Mutating a Minibinder Against a Vibrionaceae Phage Protein

The target is a phage protein from Vibrionaceae, or possibly one domain of it.

Target sequence: MAIQAVEVKRDEMGNFVHPDYPWALESGDYADVAMWFVDHGLFYQVDLFDRSASEELKREFYQSESKNLTIWNPKPPCAGAFLLAIQNYEDEPYAVWAVHAEQIRAV

Starting binder sequence: GVVNPNQLLNEEEKEKVAEAKKMLEELELENYSISEEDKEKLKKKVEDRKEEFEEKGIEIKEVEVKRDYLVIAMKLKDKNGKPLIHLFLLVKLQ

Co-folded model of the target and the binder:
């Protein structure tokens, strides 16, 4: 069964996790997450807030008391990409995008 | 060979990933079997080189065998030591 994009519903802190995504990147078993991508024919990209956000947005985020991610709206890296996660672990905010591998060969 | 499922890289990221792939390929990891003995040798072979990878800005976060893949989770740093990209590299085993 193919993994599908879902409506992105972020919580009060701006976090999002796709219901089928077994996010474990900070909790330890990265290999299970890697196999999940393989099993579902997905390519992925990790979008790091510190590298992709504007200097103005980074200043706003880091000067805030809440460290609330709702101000960050990461951009899809390509057509057909859908979000798997927007999270902040250990003060490193990131987004994870997926795209079906068959779609990315179209170039 | 060494597989990178992240296909949407800019030029800086491509160069760093290529360096990491080359360093892994030099270890000839794909000649190992999935036996329990070889799994431990394989993991040790990568883990013994962690400092060598670190010198190149490649932080090895996890080395694990799942099915017929060696999975290597890593964080890559740019030339200034700042986070560049997080990725998995996969080596298909025999």
């Amino acid at each position: 069964m193919a993994i599908q994009a879902v409506e992105v519903k972020r919580d009060e802190m701006g976090n999002f996790v796709h219901p089928d995504y077994p996010w474990a990147l900070e909790s330890g078993d990265y290999a299970d997450v890697a196999m999940w991508f393989v099993d579902h024919g997905l390519f992925y990209q990790v979008d790091l807030f510190d590298r992709s956000a504007s200097e103005e947005l980074k200043r706003e985020f880091y000067q805030s008391e809440s460290k609330n991610l709702t101000i960050w709206n990461p951009k899809p890296p390509c057509a057909g990409a859908f979000l798997l996660a927007i999270q902040n672990y250990e003060d490193e905010p990131y987004a994870v995008w997926a795209v079906h591998a068959e779609q990315i060969r179209a170039v | 060979g060494v597989v990178n499922p992240n296909q949407l890289l800019n030029e800086e990221e491509k160069e760093k990933v290529a360096e990491a792939k080359k360093m892994l390929e030099e270890l000839e990891l794909e000649n190992y079997s999935i036996s329990e003995e070889d799994k431990e040798k394989l993991k040790k072979k990568v883990e013994d080189r962690k400092e060598e990878f670190e010198e190149k800005g490649i932080e090895i976060k996890e080395v694990e065998v799942k099915r017929d893949y060696l999975v290597i989770a890593m964080k890559l740093k740019d030339k200034n030591g700042k986070p560049l990209i997080h990725l998995f590299l996969l080596v298909k085993l025999q």

All structures and binding effects here are model predictions, and experiments might show something different.

Round 1. The first mutation changed binder arginine 67 to glutamate, in a loop where the arginine formed a salt bridge with target Asp39. The predicted effect was unfavorable for binding, and the starting design remained the template. Glu67 lay against target Met35 but brought its negative charge close to Asp39. Replacing an attraction with a repulsion probably caused the loss.

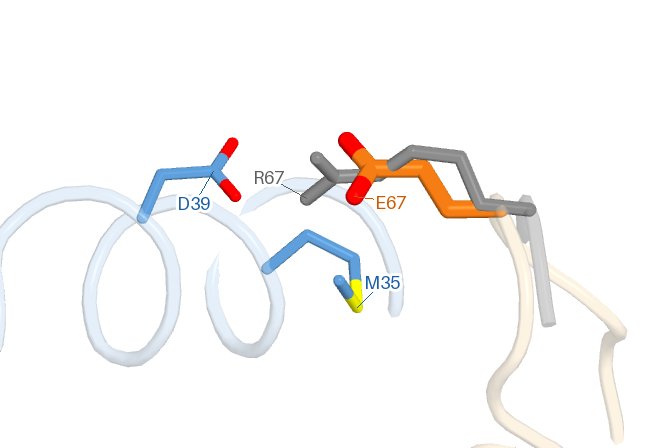
Arginine 67 to glutamate is shown with the old side chain in gray, the new one in orange, and target Met35 and Asp39 in blue. These views use one predicted model apiece and draw its polar contacts as dashes; some don't hold up in repeat predictions, and the text doesn't count them.

Round 2. The mutations were asparagine 6 to arginine, glutamine 7 to glutamate, lysine 66 to methionine and phenylalanine 88 to leucine. On the target, Asn6 had touched Tyr44, Gln7 had touched Phe43, and Lys66 had rested on Ala31 and Met35 while pairing with Asp32. Phe88, in the fourth strand, had contacted target Tyr30, Val33, Ala34, Phe37 and Tyr44. When this variant was modeled, the complex was greatly destabilized, and the template was kept. No reliable binding geometry emerged. A smaller residue may have underfilled the hydrophobic site around position 88, but any of the mutations could have contributed.

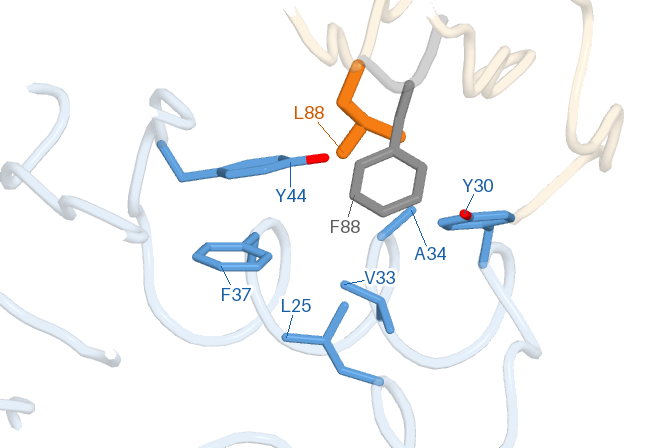
Phenylalanine 88 to leucine is shown with target Tyr30, Val33, Ala34, Phe37 and Tyr44.

Round 3. Glutamate 12 was changed to glutamine, arginine 67 to phenylalanine and histidine 86 to phenylalanine. Glu12, in the first helix, had paired with target Arg51, Arg67 with target Asp39, and His86 had leaned on target Val46 and Leu48. The computed binding call was a loss, so the template stood. The variant could not be placed with confidence, although removing the charges behind both salt bridges was a plausible cost.

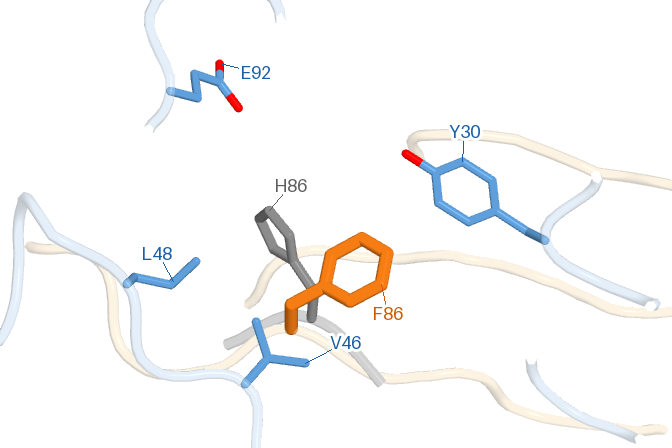
Histidine 86 to phenylalanine is shown with target Tyr30, Val46, Leu48 and Glu92.

Round 4. This round combined asparagine 6 to tyrosine, glutamate 64 to valine and arginine 67 to serine. The original residues had contacted target Tyr44, Ala31 and Asp39, respectively. Predicted affinity decreased sharply relative to the template, and the variant was dropped. Its position on the target was uncertain. Serine could not replace the salt bridge to Asp39, but the other mutations may also have mattered.

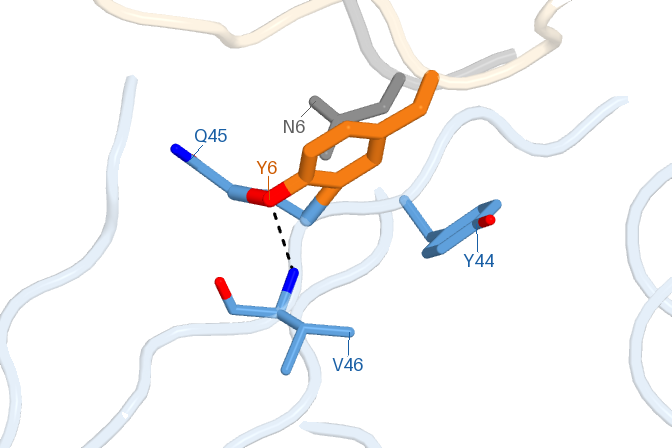
Asparagine 6 to tyrosine is shown with target Tyr44, Gln45 and Val46.

Round 5. Leucine 84, which lay in the fourth strand against target Arg51, was changed to phenylalanine. The Phe84 form was predicted to grip the target far less tightly and was not kept. With no dependable model of this complex, the cause remained unclear. The rigid, larger ring may have fitted poorly where leucine met the arginine side chain.

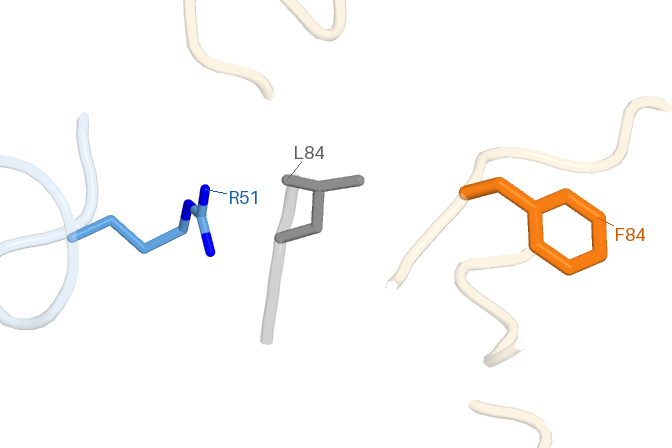
Leucine 84 to phenylalanine is shown near target Arg51, with the variant laid onto the template's pose.

Round 6. The mutations were lysine 66 to valine, isoleucine 85 to leucine and phenylalanine 88 to histidine. Lys66 had paired with target Asp32, Ile85 had only grazed target Leu48, and Phe88 had occupied the hydrophobic site that includes target Tyr30 and Phe37. The modeled effect on binding was detrimental, leaving the template unchanged. The new contacts could not be established. Both the lost salt bridge and a polar ring in a nonpolar site were possible causes.

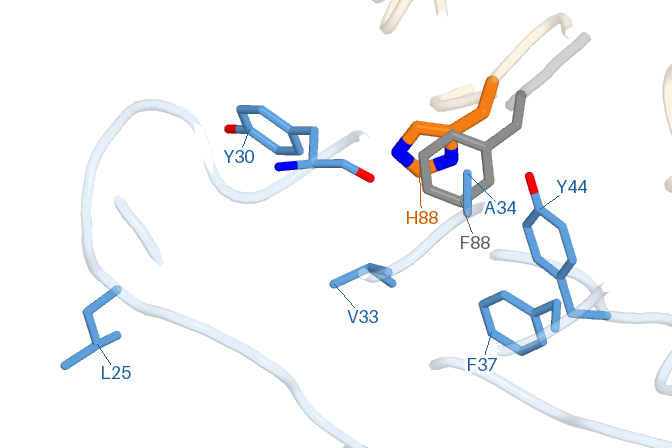
Phenylalanine 88 to histidine is shown with target Tyr30, Val33, Ala34, Phe37 and Tyr44.

Round 7. Glutamate 64 was changed to lysine, lysine 66 to histidine and proline 83 to aspartate. The first two, in the second strand, had rested on target Ala31, with Lys66 also reaching Asp32 and Met35. Pro83 had lightly brushed target Leu48, Arg51 and Glu92. The predicted effect was strongly unfavorable, and none was retained. The model gave no trustworthy arrangement from which to separate the effects of rearranging charges and removing a loop proline.

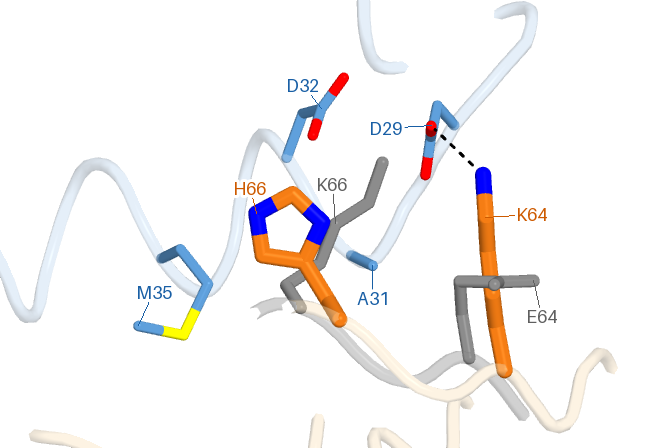
Lysine 66 to histidine and glutamate 64 to lysine are shown with target Asp29, Ala31, Asp32 and Met35.

Round 8. This variant carried glutamine 7 to arginine, valine 71 to alanine and alanine 73 to arginine. Gln7 had touched target Phe43, while Val71 and Ala73, in the third strand, had met target Ala31 and Tyr30. In the model the complex was severely destabilized, so the template stayed. The binder found no convincing placement. A long, charged arginine may have crowded Tyr30, and trimming Val71 may have left a gap.

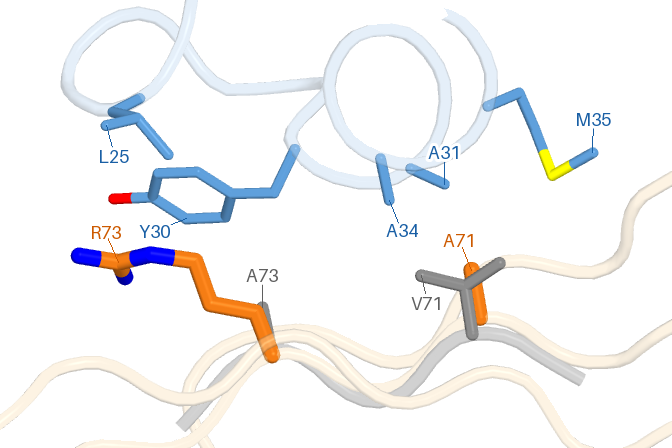
Alanine 73 to arginine and valine 71 to alanine are shown with target Tyr30, Ala31, Ala34 and Met35, with the variant laid onto the template's pose.

Round 9. The mutations were glutamate 12 to leucine, glutamate 62 to phenylalanine and leucine 84 to isoleucine. Glu12 and Leu84 had both contacted target Arg51. Glu62 had hydrogen bonded to the backbone of target Tyr30 and Ala31, while sitting near the like charge of Asp29. The predicted binding call was a loss, and the set was discarded. The geometry was unresolved, but the new side chains at 12 and 62 could not have made the former polar interactions.

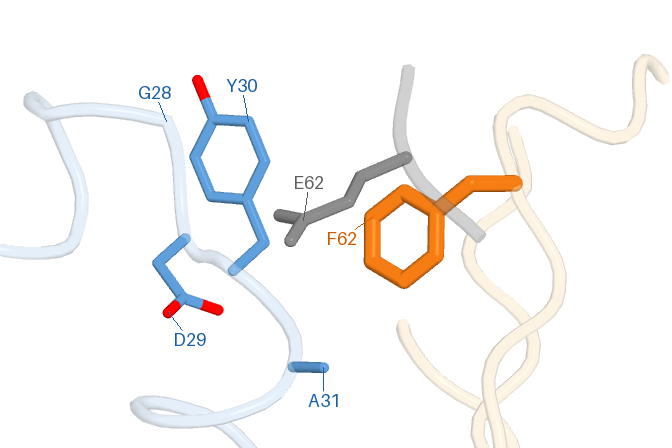
Glutamate 62 to phenylalanine is shown with target Gly28, Asp29, Tyr30 and Ala31.

Round 10. Proline 5, in a loop near the binder's N terminus and touching target Tyr44, was changed to valine. Computed affinity increased, and this variant became the template. Val5 reached target Phe37 and Val38 as well as Tyr44. Its neighbors also shifted: Asn6 moved onto target Phe43 and made a backbone-to-backbone hydrogen bond with Tyr44, to which Gln7 also hydrogen bonded. Removing proline's constraint probably let the loop align with the target strand.

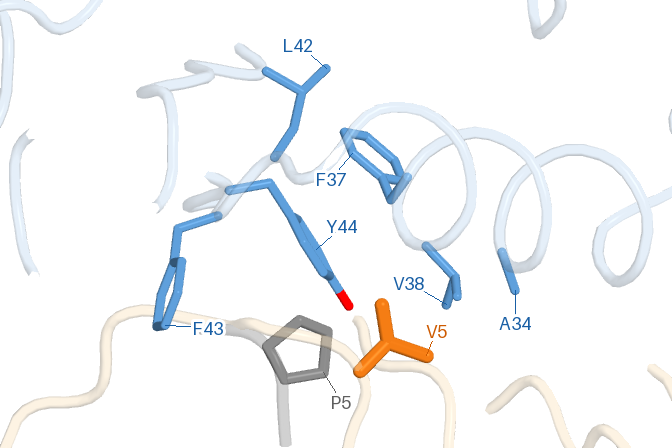
Proline 5 to valine is shown with target Phe37, Val38, Phe43 and Tyr44.

Round 11. Histidine 86 was changed to phenylalanine on its own. In the new template the histidine touched target Val46 and Leu48 and hydrogen bonded to Glu92. The Phe86 form was predicted to grip the target about as tightly, and the template was retained. The ring kept Val46 and gained Tyr30, but gave up Leu48 and the hydrogen bond. Elsewhere, binder Asp78 lost its salt bridge to target Arg51. The gains and losses apparently balanced.

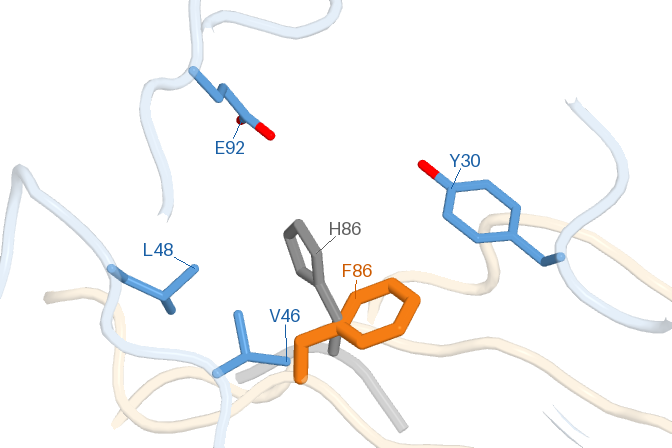
Histidine 86 to phenylalanine is shown with target Tyr30, Val46, Leu48 and Glu92.

Round 12. Asparagine 6 to glutamine and glutamate 62 to glutamine were combined with histidine 86 to phenylalanine. Asn6 had lain along target Phe43 and Tyr44, Glu62 had bonded to the target backbone beside Asp29, and His86 had met target Val46, Leu48 and Glu92. The modeled effect was favorable, and all three entered the template. Gln6 rested on Tyr44 and Phe86 on Tyr30 and Val46, while target Arg51 now paired with binder Glu13 in place of Glu12 and Asp78. Gln62 preserved the backbone hydrogen bonds without a negative charge near Asp29. That relief was a plausible source of the gain, though it was not tested alone.

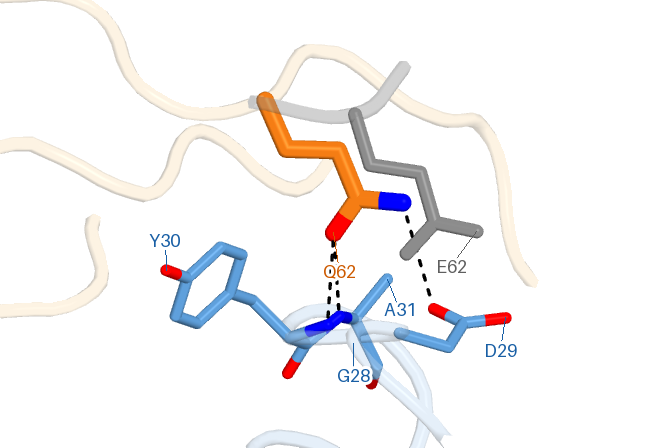
Glutamate 62 to glutamine is shown with target Gly28, Asp29, Tyr30 and Ala31.

Round 13. Lysine 66 was changed to valine. In this template the lysine formed salt bridges with target Asp29 and Asp32 and rested on Ala31 and Met35. The predicted effect was unfavorable for binding, and the template did not change. Val66 maintained the nonpolar contacts, so the loss probably came from leaving the aspartates without their positive partner.

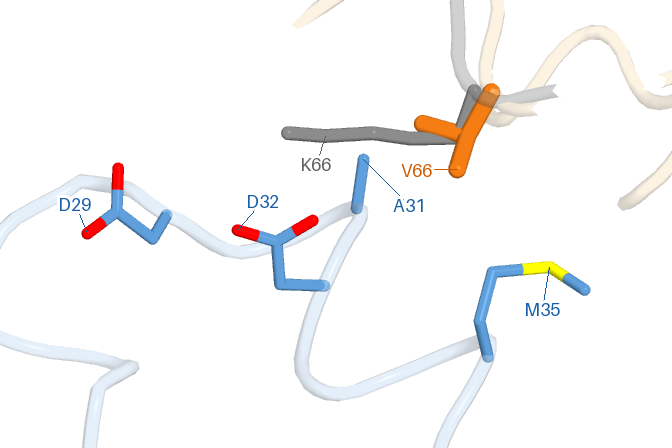
Lysine 66 to valine is shown with target Asp29, Ala31, Asp32 and Met35.

Round 14. The mutations were leucine 8 to isoleucine, glutamine 62 to serine, lysine 66 to valine and isoleucine 85 to threonine. Leu8 had touched target Pro77 and Cys78, and Ile85 had skimmed target Leu48. Gln62 had bonded to the target backbone, and Lys66 had paired with target Asp29 and Asp32. When the set was modeled, the complex was stabilized, and it became the template. Ile8 gained a backbone-to-backbone hydrogen bond with target Tyr44, and Thr85 bonded to the backbone of target Val46. Ser62 kept only its contact with target Tyr30, and Val66 again lacked the salt bridges. Since Val66 alone had been unfavorable, the new bonds along the target strand probably outweighed these losses.

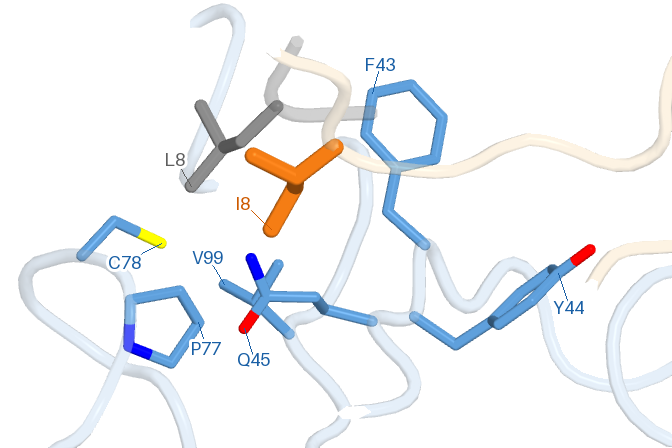
Leucine 8 to isoleucine is shown with target Phe43, Tyr44, Gln45, Pro77, Cys78 and Val99.

Round 15. Phenylalanine 86, which now contacted target Leu25, Tyr30 and Val46, was changed to glutamate. The computed binding call was a loss, and Phe86 stayed. Glu86 held on to Val46 alone and sat near the like charge of target Glu92. Histidine and phenylalanine had performed similarly here, which suggested that the site accepted either ring but disfavored a negative charge.

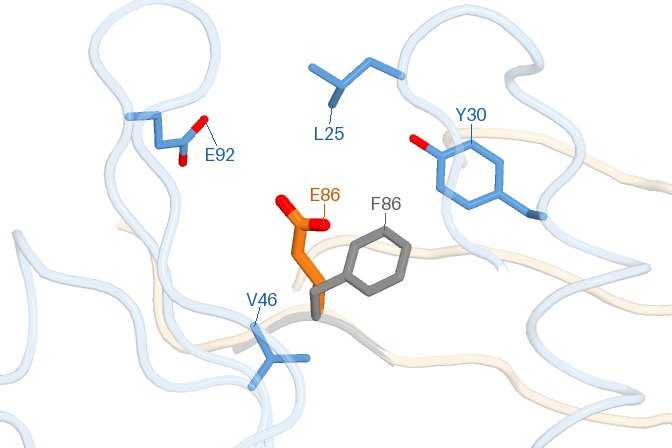
Phenylalanine 86 to glutamate is shown with target Leu25, Tyr30, Val46 and Glu92.

Round 16. Serine 62 was changed to glutamine, leucine 87 to alanine and phenylalanine 88 to methionine. Ser62 had touched target Tyr30, Leu87 had grazed target Tyr44, and Phe88 had filled the hydrophobic site while making a backbone hydrogen bond to Tyr44. Predicted affinity increased, and the variant became the template. Gln62 bonded to the backbone of target Gly28, Tyr30 and Ala31. Ala87 remained marginal to the interface, and Met88 kept all of phenylalanine's contacts. The restored hydrogen bonds and methionine's flexible fit may both have helped, but neither was isolated.

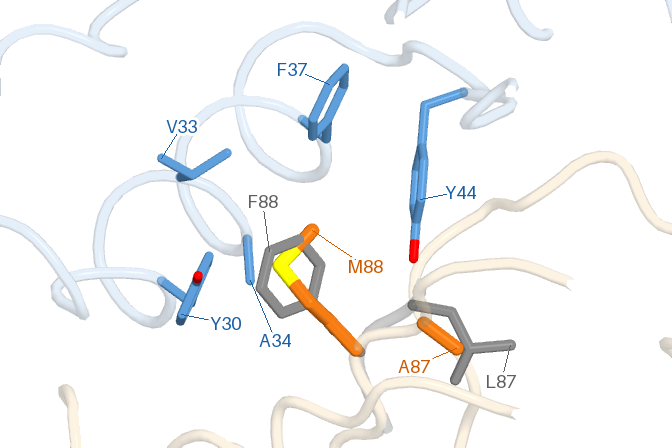
Phenylalanine 88 to methionine and leucine 87 to alanine are shown with target Tyr30, Val33, Ala34, Phe37 and Tyr44.

Round 17. The binder mutations were asparagine 4 to proline, asparagine 31 to lysine and glutamate 51 to aspartate. None of these residues had been in stable contact with the target. This form was predicted to grip about as tightly as the template and was not adopted. The replacements also made no lasting contact, which probably explained the lack of effect.

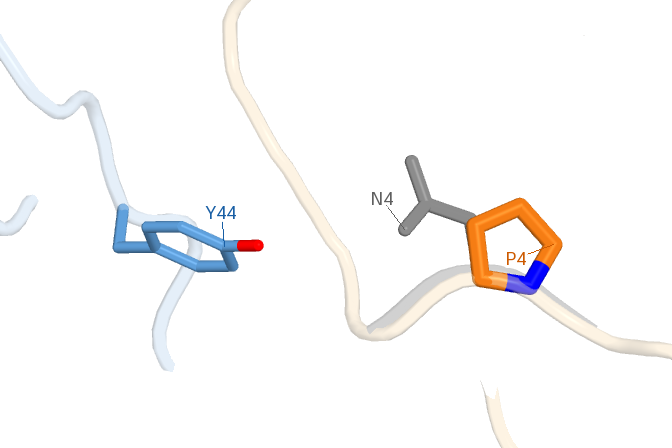
Asparagine 4 to proline is shown near target Tyr44.

Round 18. Valine 5 was changed to tryptophan, isoleucine 8 to phenylalanine and glutamine 62 to methionine. In this template Val5 touched target Tyr44, and Ile8 met target Phe43, Gln45, Val99 and Ile104 while bonding backbone to backbone with Tyr44. Gln62 bonded to the target backbone around Tyr30. The modeled effect was strongly detrimental, so the template was kept. Trp5 spread across target Val38 and Gly41 through Tyr44, gaining a backbone bond to the latter, but binder residues 6 and 8 lost theirs. Met62 lost glutamine's hydrogen bonds. The bulky rings may have displaced the loop, with broader contact failing to repay the missing bonds.

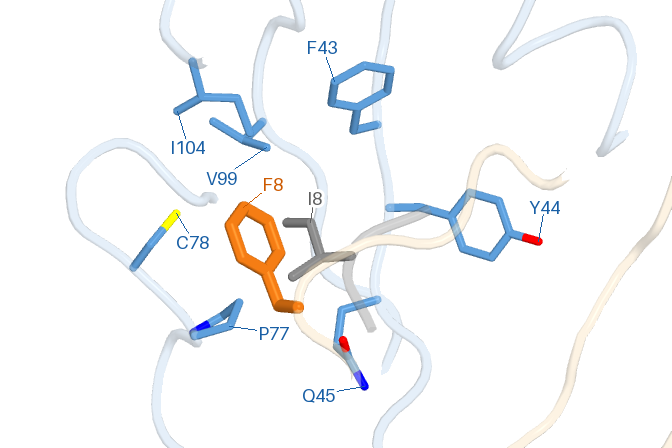
Isoleucine 8 to phenylalanine is shown with target Phe43, Tyr44, Gln45, Pro77, Cys78, Val99 and Ile104.

Round 19. The mutations were glutamine 6 to asparagine, glutamate 51 to aspartate and methionine 88 to histidine. Gln6 had touched target Phe43 and bonded to the backbone of Leu42 and Tyr44. Binder Glu51 had no regular partner on the target, and Met88 had filled the hydrophobic site. The predicted effect was unfavorable, and the template stood. Asn6 preserved glutamine's contacts and Asp51 stayed out of the interface. His88 hydrogen bonded to target Tyr30 and Tyr44 but lost Val33 and Phe37, making poorer hydrophobic filling the likeliest cause.

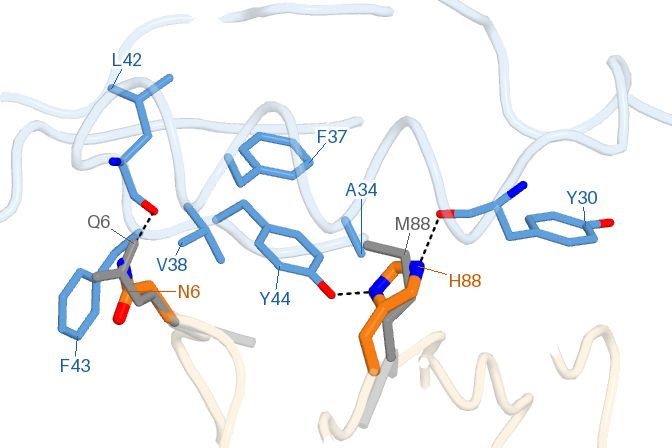
Methionine 88 to histidine and glutamine 6 to asparagine are shown with target Tyr30, Ala34, Phe37, Leu42, Phe43 and Tyr44.

The best design was the template from round 16, predicted to bind far better than the start and with a confidently modeled interface. It differed from the starting binder by Val5, Gln6, Ile8, Gln62, Val66, Thr85, Phe86, Ala87 and Met88.

Final binder sequence: GVVNVQQILNEEEKEKVAEAKKMLEELELENYSISEEDKEKLKKKVEDRKEEFEEKGIEIKQVEVVRDYLVIAMKLKDKNGKPLTFAMLLVKLQ

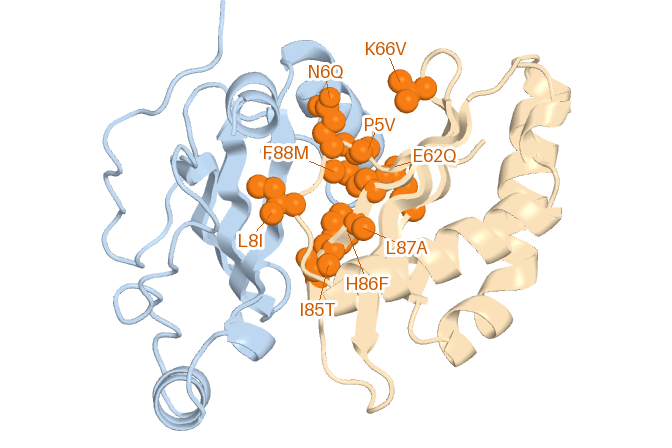
The final complex is shown with the target in pale blue, the binder in pale orange, and the side chains that differ from the start as orange spheres.

The predictions favored a binder that hydrogen bonded along the target strand from Leu42 to Val46, through binder positions 6 to 8, 85 and 88. Valine suited position 5 better than proline, and the best design paired it with Ile8 and a polar Thr85. The hydrophobic surface around target Tyr30, Phe37 and Tyr44 was best served by a large nonpolar residue at binder position 88, methionine or phenylalanine, with an uncharged ring at 86. Small nonpolar residues at 71 and 73 lay against target Ala31 and Tyr30. At 62, glutamine could bond to the target backbone without repelling Asp29.

Around this core, the models favored complementary charges: binder Arg67 opposite target Asp39, with Lys75 facing target Glu92 and Glu12 and Glu13 facing target Arg51 in the best design. Lysine at 66 was preferred to valine when compared directly, even though valine was carried forward. The clearest things to avoid were glutamate at 67 or 86 and phenylalanine at 84. Histidine at 88, arginine at 73, and bulky aromatics at 5 and 8 also appeared disfavored, although they were tested only alongside other mutations.